Nanobody variants against a kinase from Bacillales

The target is a kinase from Bacillales, possibly a single domain of it: MKLGIMCGMPLSGKSTYAKMLQDQGWVRVSLDDIRLALHGEIYKAEAEPLVWESAELMVKSLLKSGHNVIVDTTNRTRERRKRWIRVAKEFGLTLKIYYVDTDYKTCKERNKPLKRLSQDVLKQIYNEFQTPTPDEGKIIKVN

The starting binder is a nanobody, numbered sequentially along the chain: DVQLQASGGGSVQAGGSLRLSCVASQNISSLKAIGWYRQVPGSQRERVALILLVLILYAGSVEGRFTISRDNAKNSIYLQMNNLKPEDSAVYYCRALKDRLYWGQGTQVTVSS

A model of the two together, with the target as the first chain:
Amino acid sequence: MKLGIMCGMPLSGKSTYAKMLQDQGWVRVSLDDIRLALHGEIYKAEAEPLVWESAELMVKSLLKSGHNVIVDTTNRTRERRKRWIRVAKEFGLTLKIYYVDTDYKTCKERNKPLKRLSQDVLKQIYNEFQTPTPDEGKIIKVN
Amino acid sequence: DVQLQASGGGSVQAGGSLRLSCVASQNISSLKAIGWYRQVPGSQRERVALILLVLILYAGSVEGRFTISRDNAKNSIYLQMNNLKPEDSAVYYCRALKDRLYWGQGTQVTVSS
């Protein structure tokens, strides 16, 4: 079994790559799907602890059952990625980090017609983004 | 689109039991989530019980009394409600997640003292 995470800006193409892995038999755990399932909204701050706890429990249960699992969210900071590093270690795995290196300008242009994020939120995410490093796991750059 | 039909509501005295059924128009194993919500007039709908991939989640107020189950052959989920209390009185809705959220028609549950 394998554990991977997507890592990339919103609108970078990471969900397209996660769906490709899903077509290869990986189980996709999407934080946005969990949010919709639990409370029906795109984001609800008071529900985030339950969202992330649910995601971790889902991933662990799937790994125990022998599945390959891909976590589909931005995973934009080293702190956010630590959760998955810990889970991978618990199962004796090296975390796979599928890094989608799409530049900010491209993500910004993709957001304009979709209006999924405010320009301020997208800029904040960009400014907070921490590129993954080899000490976190095996980095697989996705183009 | 997913069509959901809920049934099994009714009136019961406190301490009694009811079983709700929800039939989906699609194979329920293809859904990302499916479960039960309830609404008291003047309030928002609240999650009661949810099947989310490999997880089953219950509201704290019903844990130990309610059990959600599924029957893939009948494209159905069920809610077994035991030890019912007056505060369980509500309209109960079946809801599924596929490409978006889909709601069924409500079924009234009334628990009298």

All structures and outcomes here are computed predictions rather than measurements, and real binding may differ.

For the L101N variant, the predicted strength of binding shrinks relative to the starting design, the first template. Binder Leu101, in CDR3, rests against target Gly40, whereas the polar asparagine finds no lasting partner. The hydrogen bond from framework Tyr37 to the backbone of target Ala37 also goes, so a nonpolar side chain here may help seat the neighboring residues. Leu101 stays.

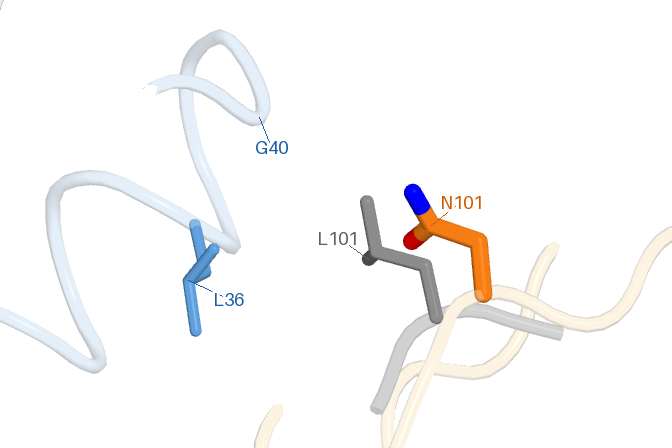
L101N beside target Leu36 and Gly40, with the old side chain in gray, the new one in orange and target residues in blue. These views use one predicted model apiece and draw its polar contacts as dashes; the text goes by what most predictions agree on, which may be fewer bonds.

Looking at R95T, the computed binding verdict is strongly unfavorable. In the template, Arg95 of CDR3 donates a hydrogen bond to the backbone of target Ala37. With threonine, the binder cannot be placed reliably on the target, so there are no new contacts to read. Threonine is probably too short to reach that backbone, and Arg95 is retained.

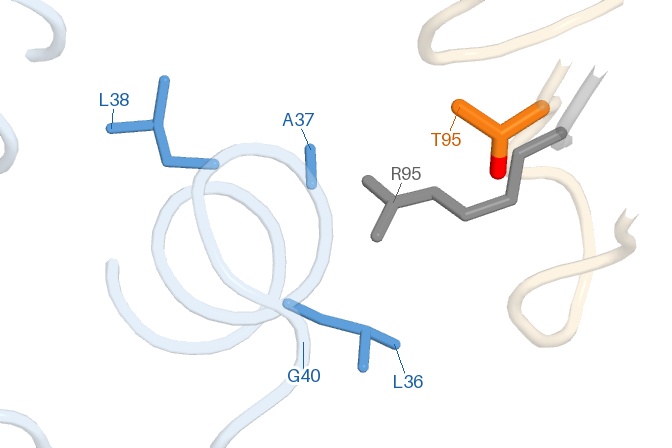
R95T with target Leu36, Ala37, Leu38 and Gly40.

Variant V54I has lower predicted affinity for the target than the template. Val54, in CDR2, lies against target Met58 and Leu62. Isoleucine keeps Met58 but trades Leu62 for Ser61, and framework Arg47 loses its hydrogen bond to the backbone of target Leu38. The extra carbon may fit poorly against this helix, and the change is dropped.

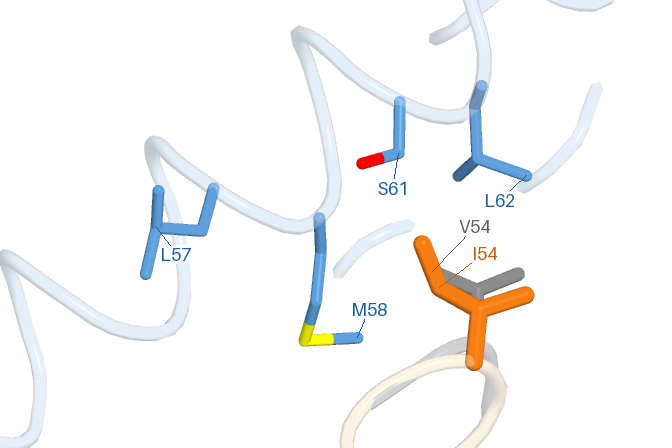
V54I with target Leu57, Met58, Ser61 and Leu62.

Upon L52M, the complex is predicted to form more readily. Leu52 of CDR2 touches target Ile34 and Met58; methionine keeps both and adds Ala37 and Leu38, while binder Arg95 also settles against Ala37. A flexible, unbranched side chain seems better able to follow the nonpolar surface between these two helical stretches. This variant becomes the template.

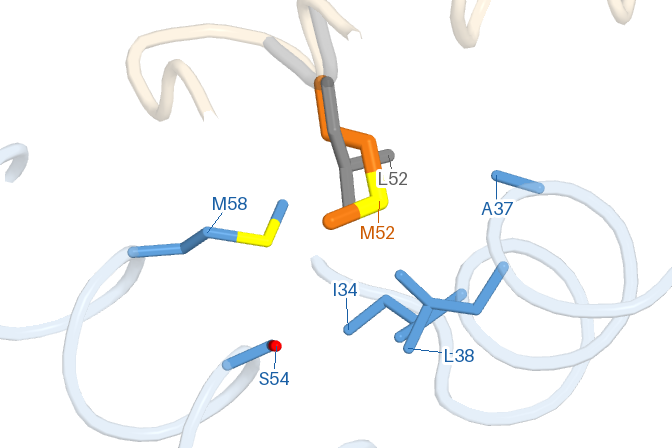
L52M among target Ile34, Ala37, Leu38 and Met58.

For the variant combining L53M, V54G and L101I, the expected strength of binding grows. In CDR2, Met53 keeps the leucine's contact with target Met58 and extends to Val29 on a strand, while Gly54 gives up the valine's contact with target Leu62. In CDR3, Ile101 sits against target Leu36, which leucine only grazed.

Binder Tyr37 also gains a hydrogen bond to the backbone of target Leu38, and binder Met52 shifts from Leu38 to Asp33. Wider nonpolar coverage may explain the gain, though this variant cannot assign it to any one change. All three enter the template.

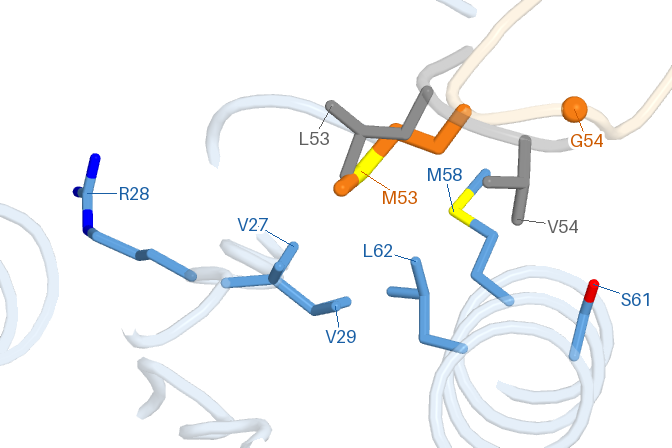
L53M and V54G near target Val29, Met58, Ser61 and Leu62.

Looking at L55V, the modelled verdict on binding is favorable. Leu55 of CDR2 contacts target Ser54, Leu57 and Met58, and valine keeps only the two nonpolar partners. No contact is gained, so the reason is uncertain, but a compact side chain may sit more easily against the helix. Val55 is carried forward.

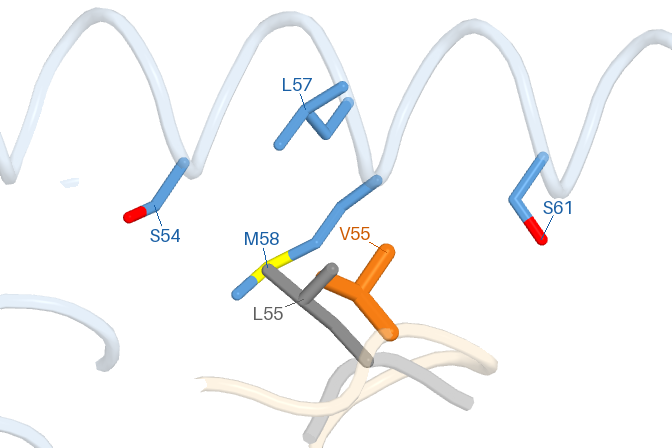
L55V alongside target Ser54, Leu57 and Met58.

The variant with M52Y, M53V and V55M has far lower predicted affinity than the template. These CDR2 positions normally share target Met58 and cover much of the surface around it, but the variant has no dependable bound arrangement. A rigid ring at 52, a shorter reach at 53 or extra length at 55 could each be responsible. None is kept.

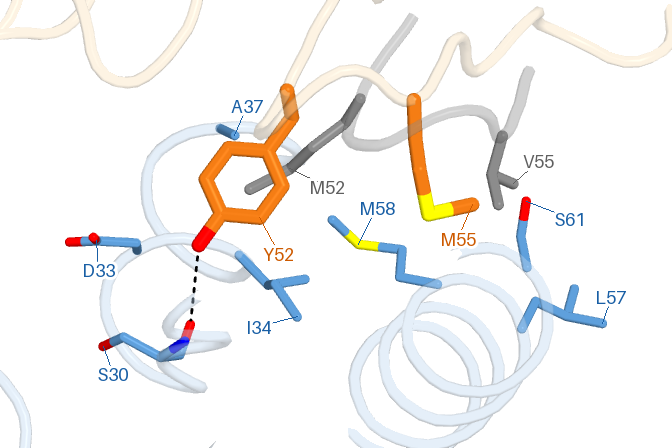
M52Y and V55M with target Asp33, Ile34, Ala37, Leu57 and Met58.

Upon G54V, the complex is expected to form less readily. Binder Gly54 only brushes target Ser61, and restoring valine recovers the contact with target Leu62. Elsewhere, binder Arg47 and Met52 gain contacts with target Leu38, but Met52 leaves target Asp33 and binder Ile101 leaves target Leu36. A side chain here may nudge the whole binder into a poorer position, and Gly54 stays.

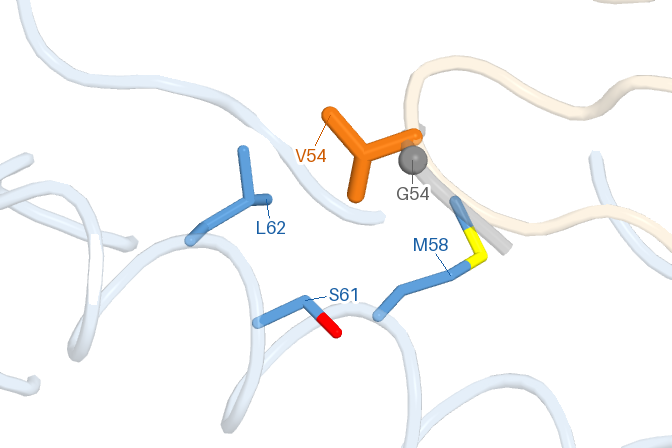
G54V facing target Met58, Ser61 and Leu62.

For the variant carrying M53G, G54V and V55L, predicted binding strength shrinks sharply. Glycine at binder position 53 loses the methionine's hold on target Val29, Met58 and Leu62. Val54 reaches target Leu62, and Leu55 trades target Leu57 for Ser54. Contacts also shift outside CDR2, with binder Ile101 moving from target Leu36 to Gly40. Losing the methionine plausibly adds to the cost of two residues already disfavored singly. The template is unchanged.

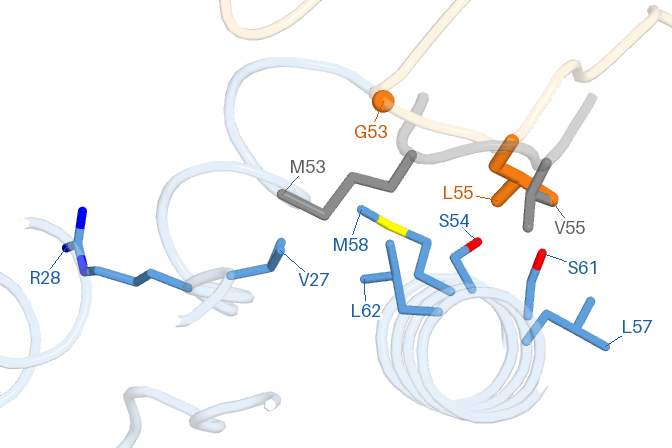
V55L and M53G near target Ser54, Leu57, Met58 and Leu62.

Looking at I101V, the predicted binding verdict is neutral. Binder Ile101 lies against target Leu36, and valine, one carbon smaller, only just reaches it. Close packing at this spot appears to matter little, at least while the side chain remains nonpolar. The template keeps isoleucine.

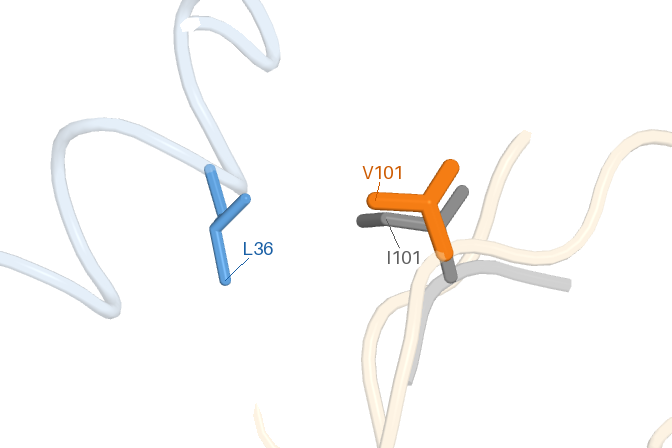
I101V next to target Leu36.

Variant L50Y has much lower computed affinity than the template. The binder's Leu50, in CDR2, covers target Ala37 and Leu38, while tyrosine holds only Ala37. Its large ring and polar hydroxyl probably suit this small nonpolar patch poorly. Leucine is retained.

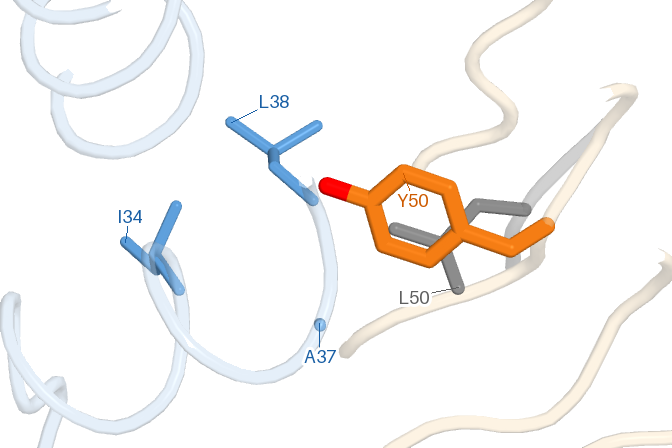
L50Y with target Ile34, Ala37 and Leu38.

Upon L97Y, the modelled complex forms about as readily as before. Tyrosine keeps the contacts of CDR3 Leu97 with target Asp33, Leu36 and Ala37 and adds a hydrogen bond to Asp33. However, binder Arg47 slips off target Leu38, and binder Ile101 off target Leu36. These losses may offset the new bond, which also has to compete with water. Leu97 stays.

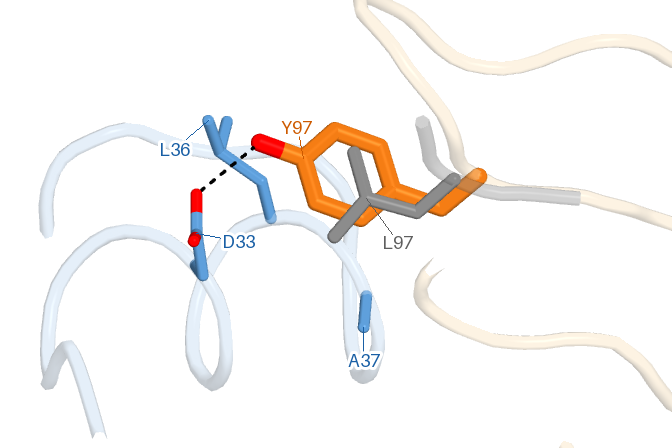
L97Y beside target Asp33, Leu36 and Ala37.

For the variant with M53G alone, the predicted strength of binding falls steeply. Binder Met53 spans target Val29, Met58 and Leu62, whereas glycine scarcely meets Met58, and neighboring Met52 loses target Asp33. The long nonpolar side chain appears to be an anchor bridging strand and helix, though glycine may also loosen the loop. Met53 is kept.

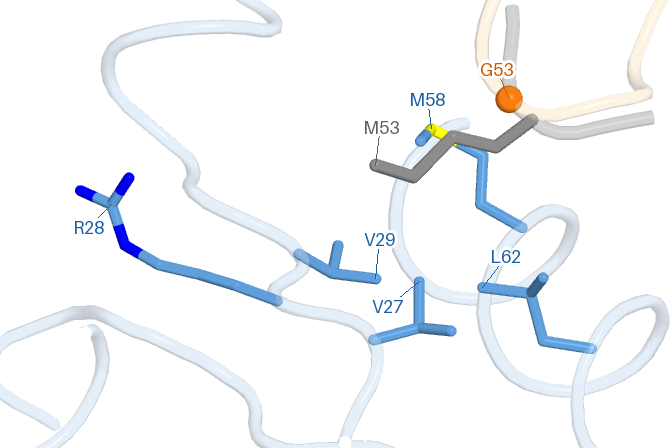
M53G with target Val27, Arg28, Val29, Met58 and Leu62.

Looking at M52L, the expected effect on binding is strongly unfavorable. Binder Met52 touches target Asp33, Ile34, Ala37 and Met58, and with leucine no trustworthy placement of the binder emerges. The starting design does dock with leucine here, so the changes adopted since may have made the interface more dependent on methionine, which stays.

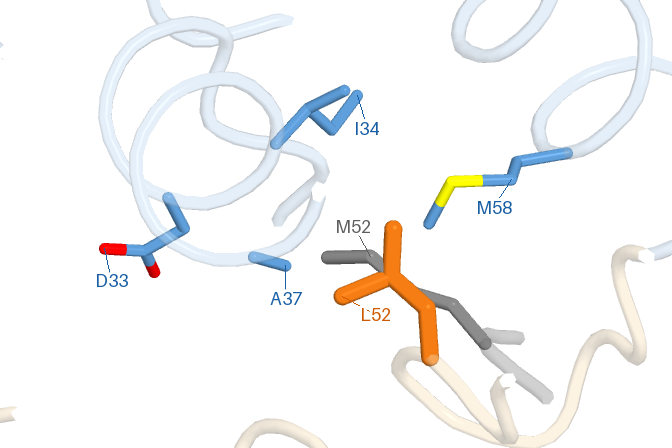
M52L among target Asp33, Ile34, Ala37 and Met58.

The variant with I28L, L31F and K98L has a predicted affinity similar to the template's. Positions 28 and 31 in CDR1 and 98 in CDR3 make no persistent contact with the target before or after. Added nonpolar surface presumably earns nothing without a partner to bury it against, and the changes are not adopted.

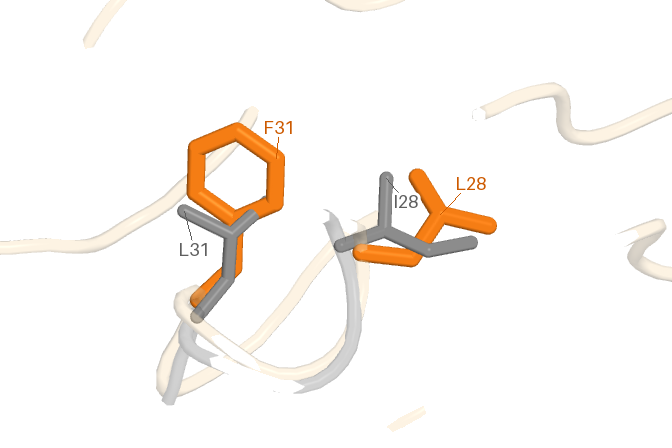
I28L and L31F, with no target residue close enough to be drawn.

Upon G54T, the complex is predicted to form less readily. Threonine contacts target Ser61 and Leu62, where glycine only skims Ser61. Other contacts form with target Ala37 and Leu38, but binder Met52, Met53 and Ile101 lose target Asp33, Met58 and Leu36, respectively. The resemblance to valine suggests that the trouble is branched bulk, whether polar or not. Gly54 remains.

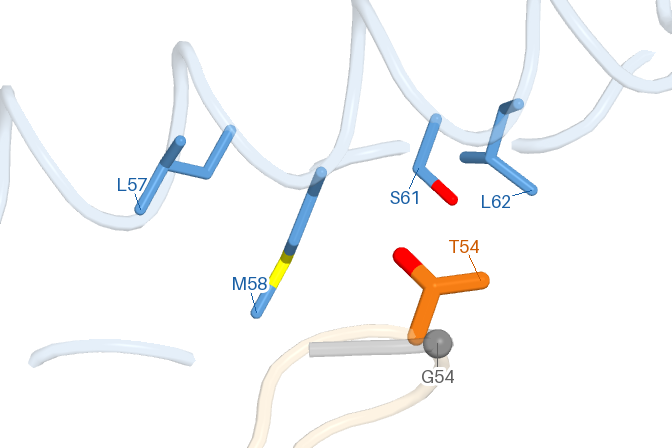
G54T facing target Leu57, Met58, Ser61 and Leu62.

For the variant combining K32G, G54T and L57I, computed binding strength shrinks greatly. Lys32 of CDR1 forms a salt bridge with target Asp33, despite lying near the like charge of target Arg28, and glycine makes no stable contact. Binder Thr54 hydrogen bonds to target Ser61 and touches Leu62, while CDR2 position 57 stays at the fringe with either side chain. The drop exceeds that of G54T alone, which points to the lost salt bridge, although L57I may contribute. All three are discarded.

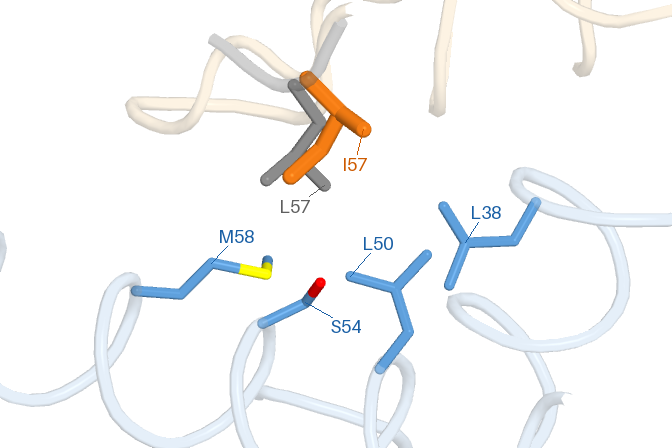
Binder change L57I near target Leu38, Leu50, Ser54 and Met58.

Looking at A33W, the predicted verdict on binding is very unfavorable. Ala33 of CDR1 hardly reaches target Ala37, while tryptophan presses on Leu36 and Ala37 and hydrogen bonds to the backbone of target Asp33. In exchange, binder Lys32 loses its packing against Asp33, and binder Tyr37 and Leu50 lose their hydrogen bond and packing, respectively, with target Leu38. The large ring seems to make its contacts by displacing more useful ones. Ala33 stays.

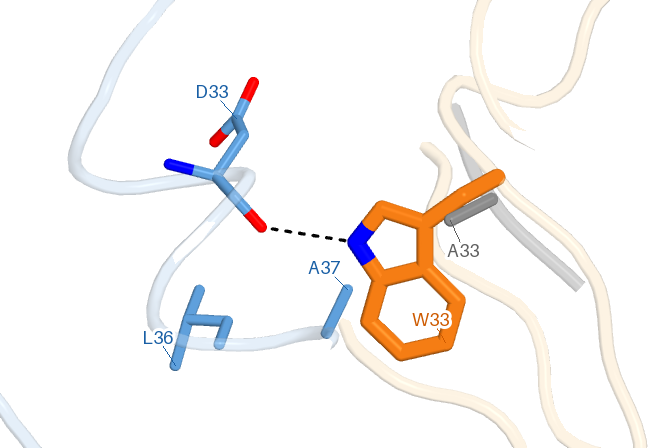
A33W with target Asp33, Leu36 and Ala37.

The best design overall carries L52M, L53M, V54G, L55V and L101I. Its interface is modelled with confidence, and it is predicted to bind far better than the starting design: DVQLQASGGGSVQAGGSLRLSCVASQNISSLKAIGWYRQVPGSQRERVALIMMGVILYAGSVEGRFTISRDNAKNSIYLQMNNLKPEDSAVYYCRALKDRIYWGQGTQVTVSS

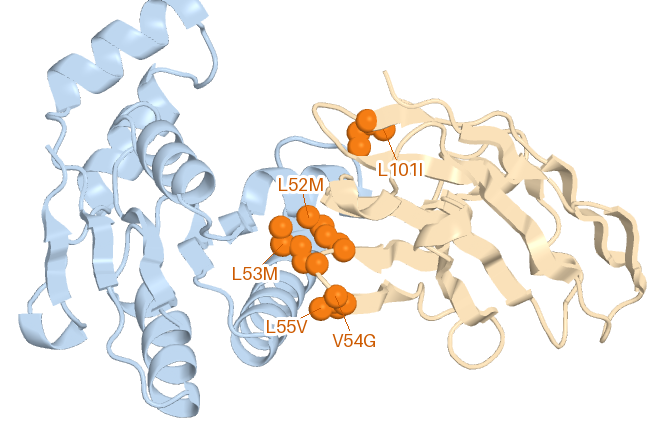
The whole final complex, with the target in pale blue, the binder in pale orange and side chains that differ from the start as orange spheres.

The predictions favor a binder whose CDR2 covers the nonpolar surface around target Ile34, Ala37, Leu38 and Met58 with aliphatic or sulfur-containing side chains. Flexible methionines do best at binder positions 52 and 53, the latter reaching target Val29 and Leu62. Around them, the preferred residues among those tried are leucine at 50, glycine at 54 and a compact valine at 55.

They also favor keeping the polar contacts: binder Arg95 and Tyr37 bonded to the target backbone from Leu36 to Leu38, and probably binder Lys32 paired with target Asp33. Other CDR3 positions are more tolerant, with leucine or tyrosine serving at 97 and isoleucine or valine at 101.

The predictions disfavor large aromatic rings at binder positions 33 and 50, branched side chains at 54, a return to leucine at 52, cutting back Met53 or Arg95, and asparagine at 101. On this target, a new contact is expected to help little, or even to hurt, when it displaces established ones.